# Mutating a Minibinder Against an Aphanomyces Protein

The binder covers a largely helical surface, where basic side chains give way to leucines, exposed alanines and a tryptophan. This surface belongs to a trichohyalin-plectin-homology domain-containing protein from Aphanomyces, shown here as what may be a single domain.

Target: MLLRANRRTRMKNLAKRRKRRLYAQLQAQLEEDVAPEEVERIAMEAEEARQVCHETWLRATAAADAKFKKKQRILEERRRLMDDIKQQMEQESLEKEMQEKEEREAMALARESKRQAKSAHPKHPQRTV

The starting design, our first lead, has two helices and 63 residues: MSKEKKEKALEKVSELLDEKDKFVITFEEMKESGKNPSELINESEVEEVMKKMKKFIERILKR

Predicted structure:
């Protein structure tokens, strides 16, 4: 059972050995009497293949990046909407609290006015003496 | 026969092999990490590229 890091190191080492072998084989081939046009063809075809590999990588990573960016935009939009809802709920709660406070003050004022009106006819006649 | 042209051909093949190796290693790492967004599209395209590279290398070495 192989560890993840160990697998990556094995892949790199294997790739290095394949590259050295292939490079040595091609170098030996080119030391033989090879036509100049074939040497140029090998160089041209290698560059074309490299470009295809590079473009394929760019396309594959662009698709992955686009999907990731779309997901991030959706999550950010949801967060923004949730923040807006939270702010609206907090404002509504504050407005309700202010209304309840005003009602309690109005009821207390009305009760105080009723008590003062009742006291406008005091039972304690003036004591003038 | 120009020594410089032979050296250029070796350089271009070396660059191709480096690009191929980076591609394979990075792709396998993406598959293992779970960050790869689409297995079917990316995996099939990668396999086609690898097949073409193998054919190219075999053709060159059979010269």
């Amino acid at each position: 059972m192989l560890l993840r890091a160990n697998r990556r190191t094995r892949m790199k080492n294997l790739a290095k050995r394949r590259k050295r072998r292939l490079y040595a084989q091609l170098q030996a081939q080119l030391e033989e009497d090879v036509a100049p046009e074939e040497v140029e063809r090998i160089a041209m075809e290698a560059e074309e293949a490299r470009q295809v590999c590079h473009e394929t990588w760019l396309r594959a990573t662009a698709a992955a990046d686009a999907k990731f960016k779309k997901k991030q935009r959706i999550l950010e939009e949801r967060r923004r909407l949730m923040d807006d809802i939270k702010q609206q709920m907090e404002q509504e709660s504050l407005e309700k609290e202010m209304q309840e406070k005003e009602e309690r003050e109005a009821m207390a004022l009305a009760r105080e006015s009723k008590r003062q009106a009742k006291s406008a006819h005091p039972k304690h006649p003036q004591r003038t003496v | 026969m120009s020594k410089e042209k032979k050296e250029k051909a070796l350089e271009k093949v070396s660059e191709l092999l480096d690009e191929k190796d980076k591609f394979v290693i990075t792709f396998e790492e993406m598959k293992e990490s779970g960050k790869n967004p689409s297995e079917l599209i990316n995996e099939s395209e990668v396999e086609e590229v690898m097949k073409k590279m193998k054919k190219f290398i075999e053709r060159i070495l059979k010269r």

Every structure and binding outcome below is a computed prediction, not a measurement. Mutations are always in the binder, and the residues they contact are the target's.

## L10V, E15D, L16M, R59Q

Problem: Leu10 rests on target Tyr23, Leu26, Gln27 and Leu30, Glu15 lies near Glu47, Leu16 covers Ala46, Ala49 and Arg50, and Arg59 pairs with Glu45. What do these four mutations do?

Solution: Computed binding goes down. Met16 keeps its predecessor's partners and Asp15 grazes Arg50, but Val10 misses Leu26 and Gln59 loses the salt bridge. Either loss could contribute.

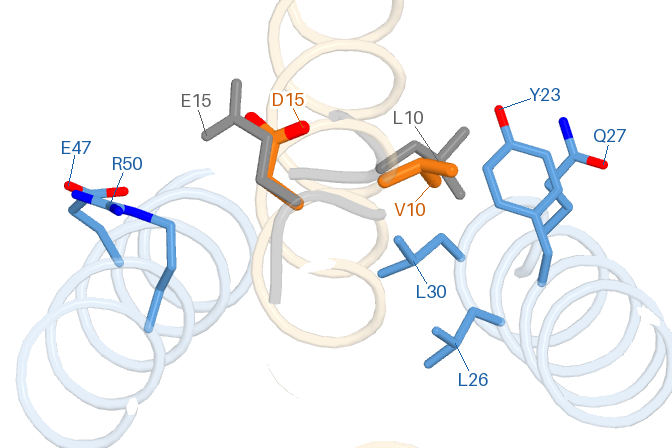
L10V and E15D near target Tyr23, Leu26, Leu30, Glu47 and Arg50, with old side chains gray, new ones orange and target residues blue. Throughout, dashed lines are the polar contacts of just the one model drawn; the text counts only contacts that most of the models share.

## K12N, E28S

Problem: Lys12 touches target Ala43 and pairs with Glu47, while Glu28 touches Met11 and pairs with Arg7. How do shorter, neutral replacements fare?

Solution: The pair is predicted to strengthen binding and becomes the current lead. Asn12 hydrogen-bonds to the Ala43 backbone, and Ser28 still touches Met11. Both salt bridges go; such exposed pairs may be worth little in water.

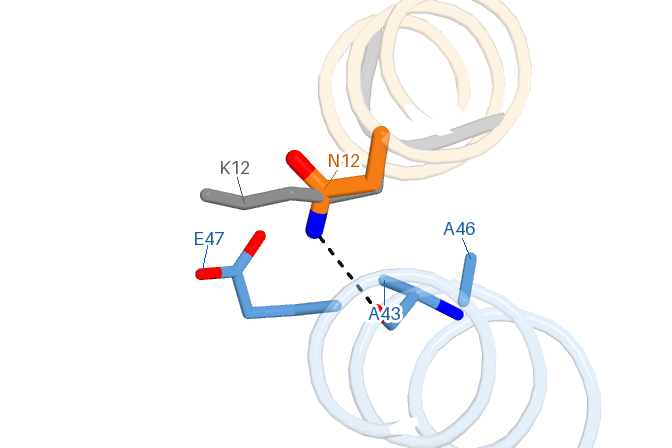
K12N beside target Ala43, Ala46 and Glu47.

## L10H, E45Q, F56L

Problem: Leu10 occupies the target's Tyr23–Leu30 patch, binder Glu45 pairs with target Arg59, and Phe56 lies on target Glu45 and Ala46. What happens when all three change?

Solution: The variant scores far below the current lead, with no reliable bound structure. Polar histidine may suit the greasy patch poorly, though it is not tested alone.

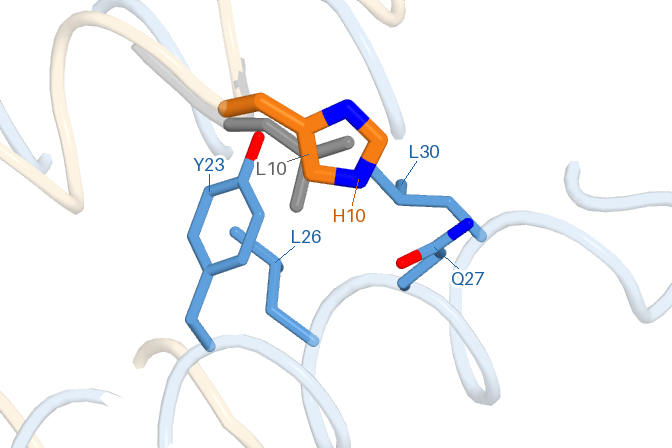
L10H among target Tyr23, Leu26, Gln27 and Leu30.

## K8R, L16M, I25L, E29D

Problem: Lys8 grazes target Ala43, Leu16 covers Ala46, Ala49 and Arg50, Ile25 touches Met11 and Lys12, and Glu29 pairs with Arg8. Do conservative mutations matter?

Solution: Computed binding goes up, and all four are carried forward. Leu25 adds target Arg8, Asp29 keeps the salt bridge, Met16 keeps the same partners, and binder Arg8 remains peripheral. Binder Lys22 and Thr26 now engage Trp57. A better overall fit is plausible, but no single mutation earns the credit.

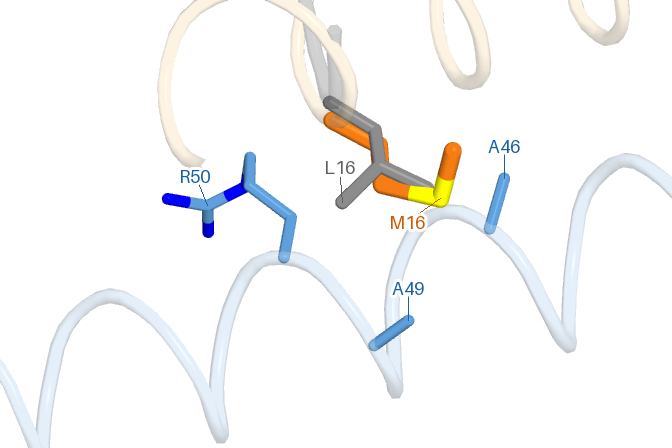
L16M against target Ala46, Ala49 and Arg50.

## E19Y, M30F

Problem: Glu19 touches target Arg50, Cys53 and His54, hydrogen-bonding to the histidine, and Met30 rests on Ala60 and Thr61. What do aromatic rings do here?

Solution: They are computed to be strongly unfavorable. Tyr19 keeps the hydrogen bond but trades Arg50 for Trp57, and Phe30 finds no lasting partner. The rings may fit poorly in these surroundings.

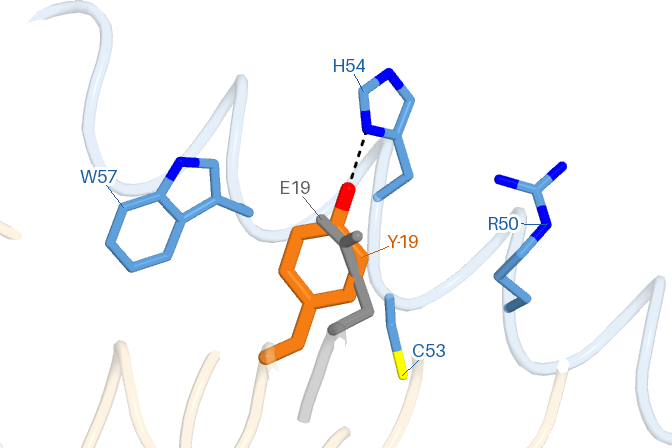
E19Y near target Arg50, Cys53, His54 and Trp57.

## E19Y, K54E, E58P

Problem: Glu19 meets target Arg50, Cys53 and His54, while Lys54 and Glu58 have no regular partners. How does this combination compare?

Solution: Computed binding falls sharply. Tyr19 again shifts toward Trp57, and binder Thr26 loses its hydrogen bond there. Glu54 grazes Arg18. Pro58 stays off the target but may disrupt the second helix.

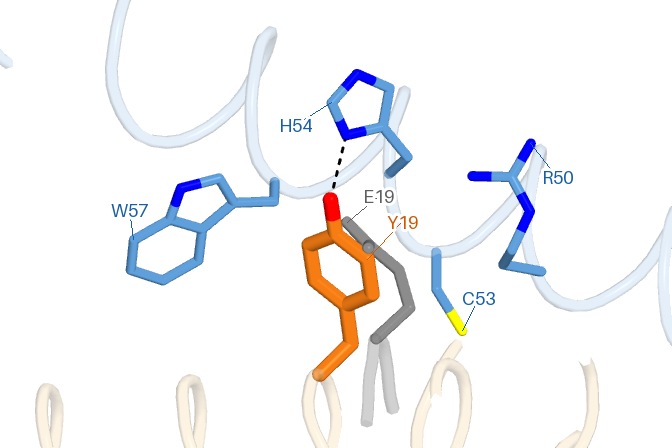
E19Y with target Arg50, Cys53, His54 and Trp57.

## K5E, L10M, E19N, L61F

Problem: Lys5 brushes target Val39 and Glu40, Leu10 covers the Tyr23–Leu30 patch, Glu19 bonds to His54, and Leu61 touches Leu22, Gln25 and Leu26. What follows from mutating them together?

Solution: The set is predicted to weaken binding greatly. Its placement is too uncertain for contacts to explain why.

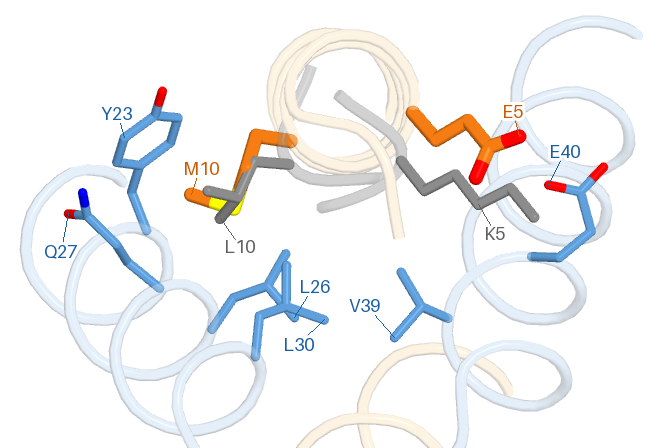
L10M and K5E near target Tyr23, Leu26, Leu30, Val39 and Glu40.

## A9L, K22R, E39V, I41A

Problem: Ala9 sits against target Ala43, Lys22 on Trp57 and Ile41 on Ala60, while Glu39 pairs with Lys67. How does the interface respond?

Solution: This variant scores far below the current lead and has no dependable docking position. Leucine may crowd the close approach to Ala43, though the loop mutations could also matter.

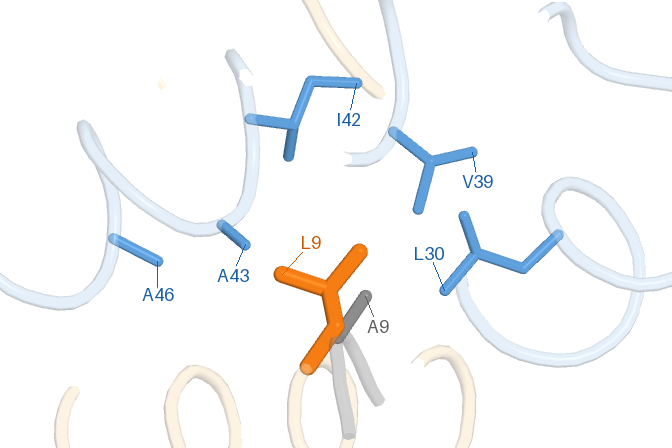
A9L facing target Leu30, Val39, Ile42, Ala43 and Ala46.

## N12F, E15Q, E19I, F27Y

Problem: Asn12 bonds to the target's Ala43 backbone, Glu15 lies near like-charged Glu47, Glu19 bonds to His54, and Phe27 has no stable contact. What is the net effect?

Solution: Computed binding drops steeply, and the complex is uncertain. Neither Phe12 nor Ile19 can form side-chain hydrogen bonds, which may outweigh any relief of repulsion.

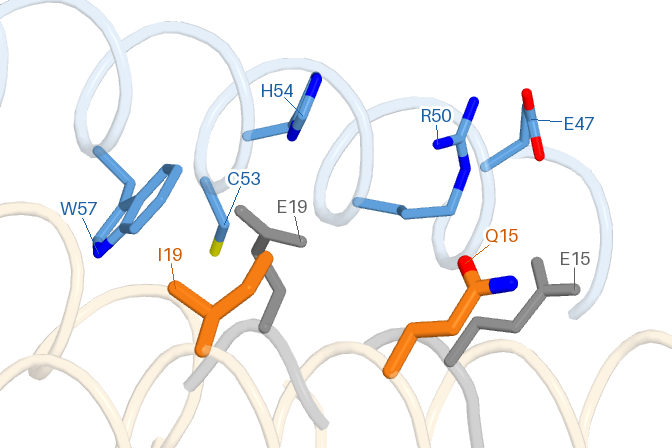
E19I and E15Q near target Glu47, Arg50, Cys53, His54 and Trp57.

## A9G, E19L, K62L

Problem: Ala9 touches target Ala43, Glu19 meets Arg50, Cys53 and His54, and Lys62 skims Gln29. Where do a glycine and two leucines leave us?

Solution: They are computed to be highly unfavorable, with no trustworthy bound arrangement. Glycine may loosen the first helix, and Leu19 cannot bond to His54 through its side chain.

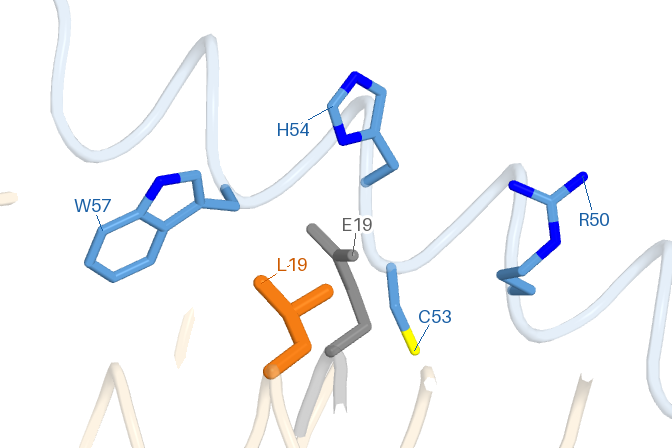
E19L beside target Arg50, Cys53, His54 and Trp57.

## K35A, I60A

Problem: Lys35 grazes target Phe68, while Ile60 lies against Leu26 and Ile42 and makes a backbone hydrogen bond with Gln29. What does trimming both do?

Solution: Computed binding goes down a long way. Ala35 has no lasting contact, and Ala60 only brushes Leu26 and Gln29. Lost hydrophobic packing at binder position 60 is the likelier cause.

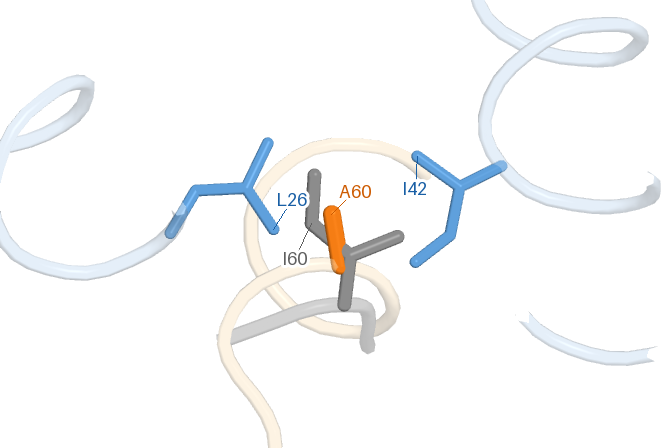
I60A opposite target Leu26 and Ile42.

## M16D, F56W

Problem: Met16 covers target Ala46, Ala49 and Arg50, and Phe56 covers Glu45 and Ala46. How are an acid and a larger ring received?

Solution: The pair is predicted to weaken binding severely, and no convincing complex emerges. Burying a charge against alanines may be costly, as may the extra bulk.

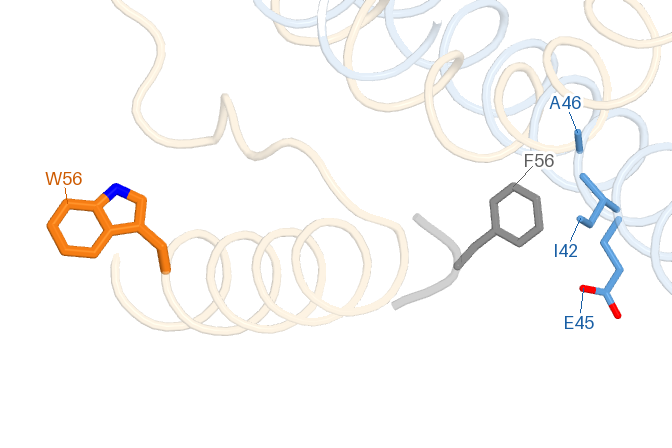
F56W, laid onto the earlier design's pose, near target Ile42, Glu45 and Ala46.

## E19Y, M30E

Problem: Glu19 meets target Arg50, Cys53 and His54, and Met30 lies on Ala60 and Thr61. What if tyrosine comes with a glutamate?

Solution: The result scores far below the current lead. Tyr19 again swaps Arg50 for Trp57, and Glu30 makes no stable contact, perhaps because its charge prefers water to this small patch.

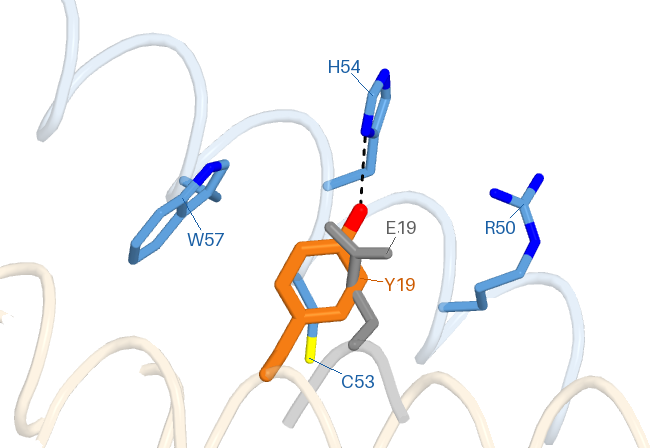
E19Y among target Arg50, Cys53, His54 and Trp57.

## K35F, I60V

Problem: Lys35 skims target Phe68, and Ile60 spans Leu26 and Ile42. What comes of adding a ring and removing a carbon?

Solution: The combination is computed to be unfavorable. Phe35 gains packing on Lys67 and Phe68. Val60 keeps Ile42 and the Gln29 backbone bond but loses Leu26, again suggesting that this position needs isoleucine's reach.

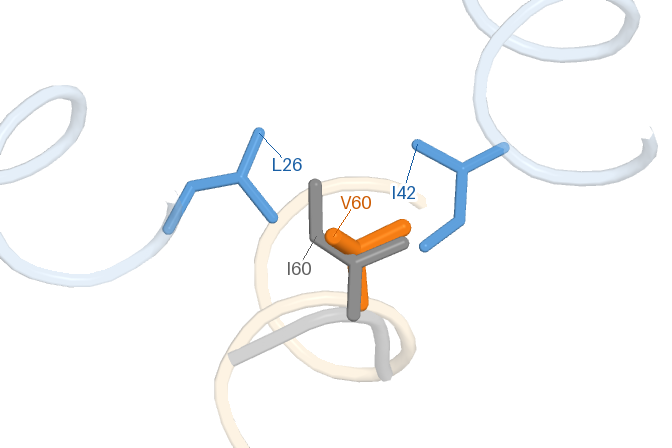
I60V beside target Leu26 and Ile42.

## E19Y, F23L, M30F

Problem: Glu19 meets target Arg50, Cys53 and His54, Phe23 covers Cys53, Thr56 and Trp57, and Met30 touches Ala60 and Thr61. How do these three mutations combine?

Solution: Computed binding goes up, making this the current lead. Tyr19 lies on Arg50 and His54 without the hydrogen bond, Leu23 touches Thr56 and Trp57, and Phe30 covers Ala60, Thr61 and Ala64. Only F23L separates this variant from the earlier E19Y, M30F pair, so it makes the difference in this setting. The smaller leucine may let both rings settle.

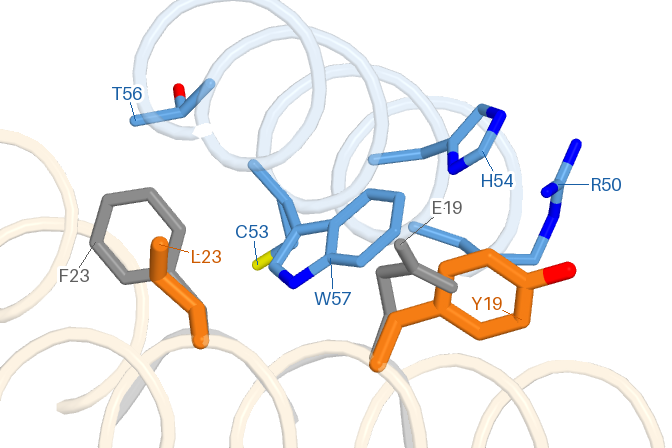
E19Y and F23L against target Arg50, Cys53, His54, Thr56 and Trp57.

## T26R, K52E

Problem: Thr26 touches and hydrogen-bonds to target Trp57, while Lys52 has no regular partner. What do these charge changes bring?

Solution: They are predicted to weaken binding markedly. Arg26 leaves Trp57 for Thr61, binder Phe30 loses Ala60, and Glu52 remains unengaged. Arginine is probably too long to replace threonine here.

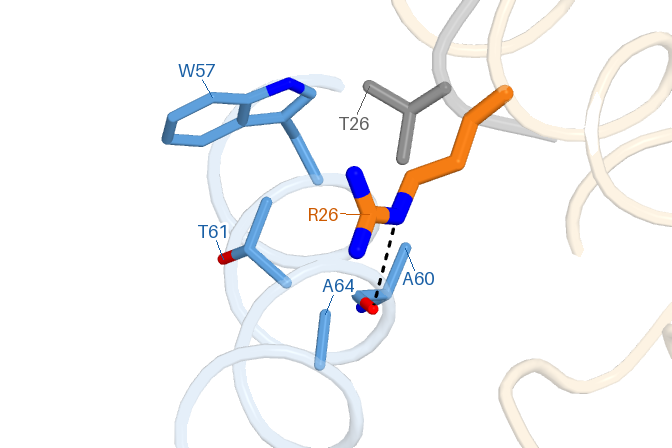
T26R near target Trp57, Ala60, Thr61 and Ala64.

## M1Y, A9I, D29W, I41W

Problem: Met1 touches target Pro36, Ala9 touches Ala43, Asp29 pairs with Arg8, and Ile41 rests on Ala60. What does added bulk do?

Solution: Computed binding falls heavily despite new packing. Ile9 adds Leu30 and Ile42, and Trp41 adds Ala64, but Tyr1 only grazes Glu40 and Trp29 abandons Arg8 for Phe68 and Lys71. Binder Asn12 loses its backbone bond, suggesting a displaced helix.

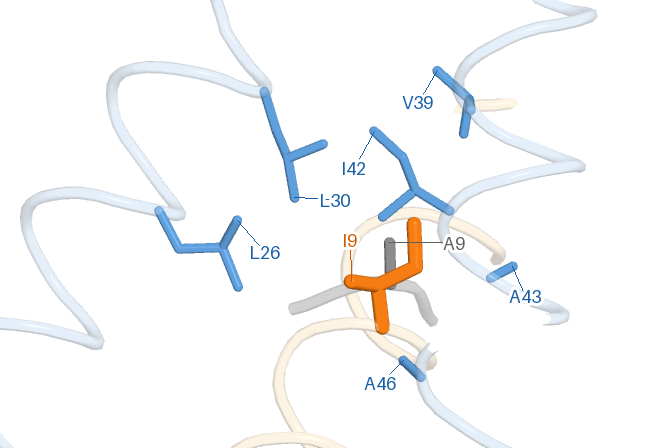
A9I among target Leu26, Leu30, Val39, Ile42, Ala43 and Ala46.

## S2G, K22D, I57F

Problem: Ser2 has no stable contact, Lys22 lies on target Trp57, and Ile57 touches Leu22. How does this trio fare?

Solution: It scores far below the current lead. Gly2 stays free, Phe57 keeps Leu22, and Asp22 touches and hydrogen-bonds to Trp57, while binder Thr26 loses that residue entirely. The exchange may be a poor one, though its effect is not isolated.

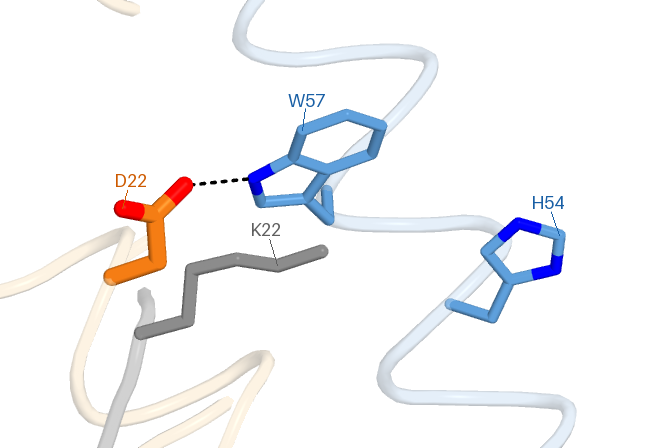
K22D beside target His54 and Trp57.

## What the target wants

The best design comes from the E19Y, F23L, M30F trial and also carries K8R, K12N, L16M, I25L, E28S and E29D. Its interface is confidently modelled, and its predicted binding is far above the start's.

Final design: MSKEKKERALENVSEMLDYKDKLVLTFSDFKESGKNPSELINESEVEEVMKKMKKFIERILKR

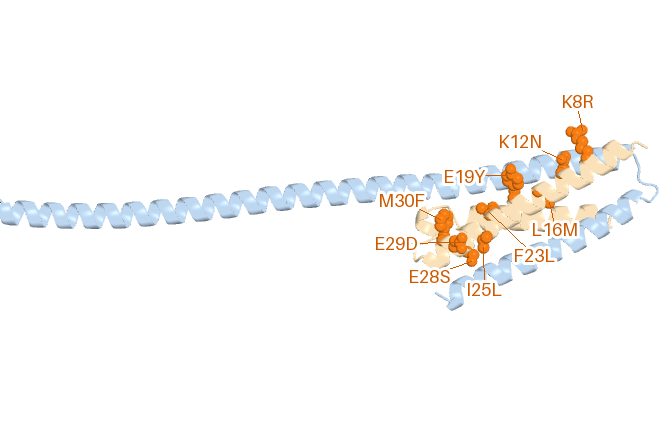
The final complex, with the target pale blue, the binder pale orange and side chains that differ from the start as orange spheres.

The predictions favor well-fitted hydrophobic side chains: binder Leu10 on the target's Tyr23–Leu30 patch, Met16 on Ala49 and Arg50, Leu25 by Met11, Phe56 on Ala46, and Ile60 by Ile42. They favor small Ala9 and polar Asn12 at target Ala43, Lys22 and Thr26 at Trp57, and an acid at binder position 29 facing target Arg8. Tyr19 and Phe30 are favored only in the company of Leu23.

Since mutations come in groups, the warnings are inferences. The predictions argue against shortening binder positions 10 and 60, enlarging 9 and 26, charging 16 and 30, or putting proline or glycine inside a helix. Additional contacts do not ensure better computed binding when existing ones are displaced.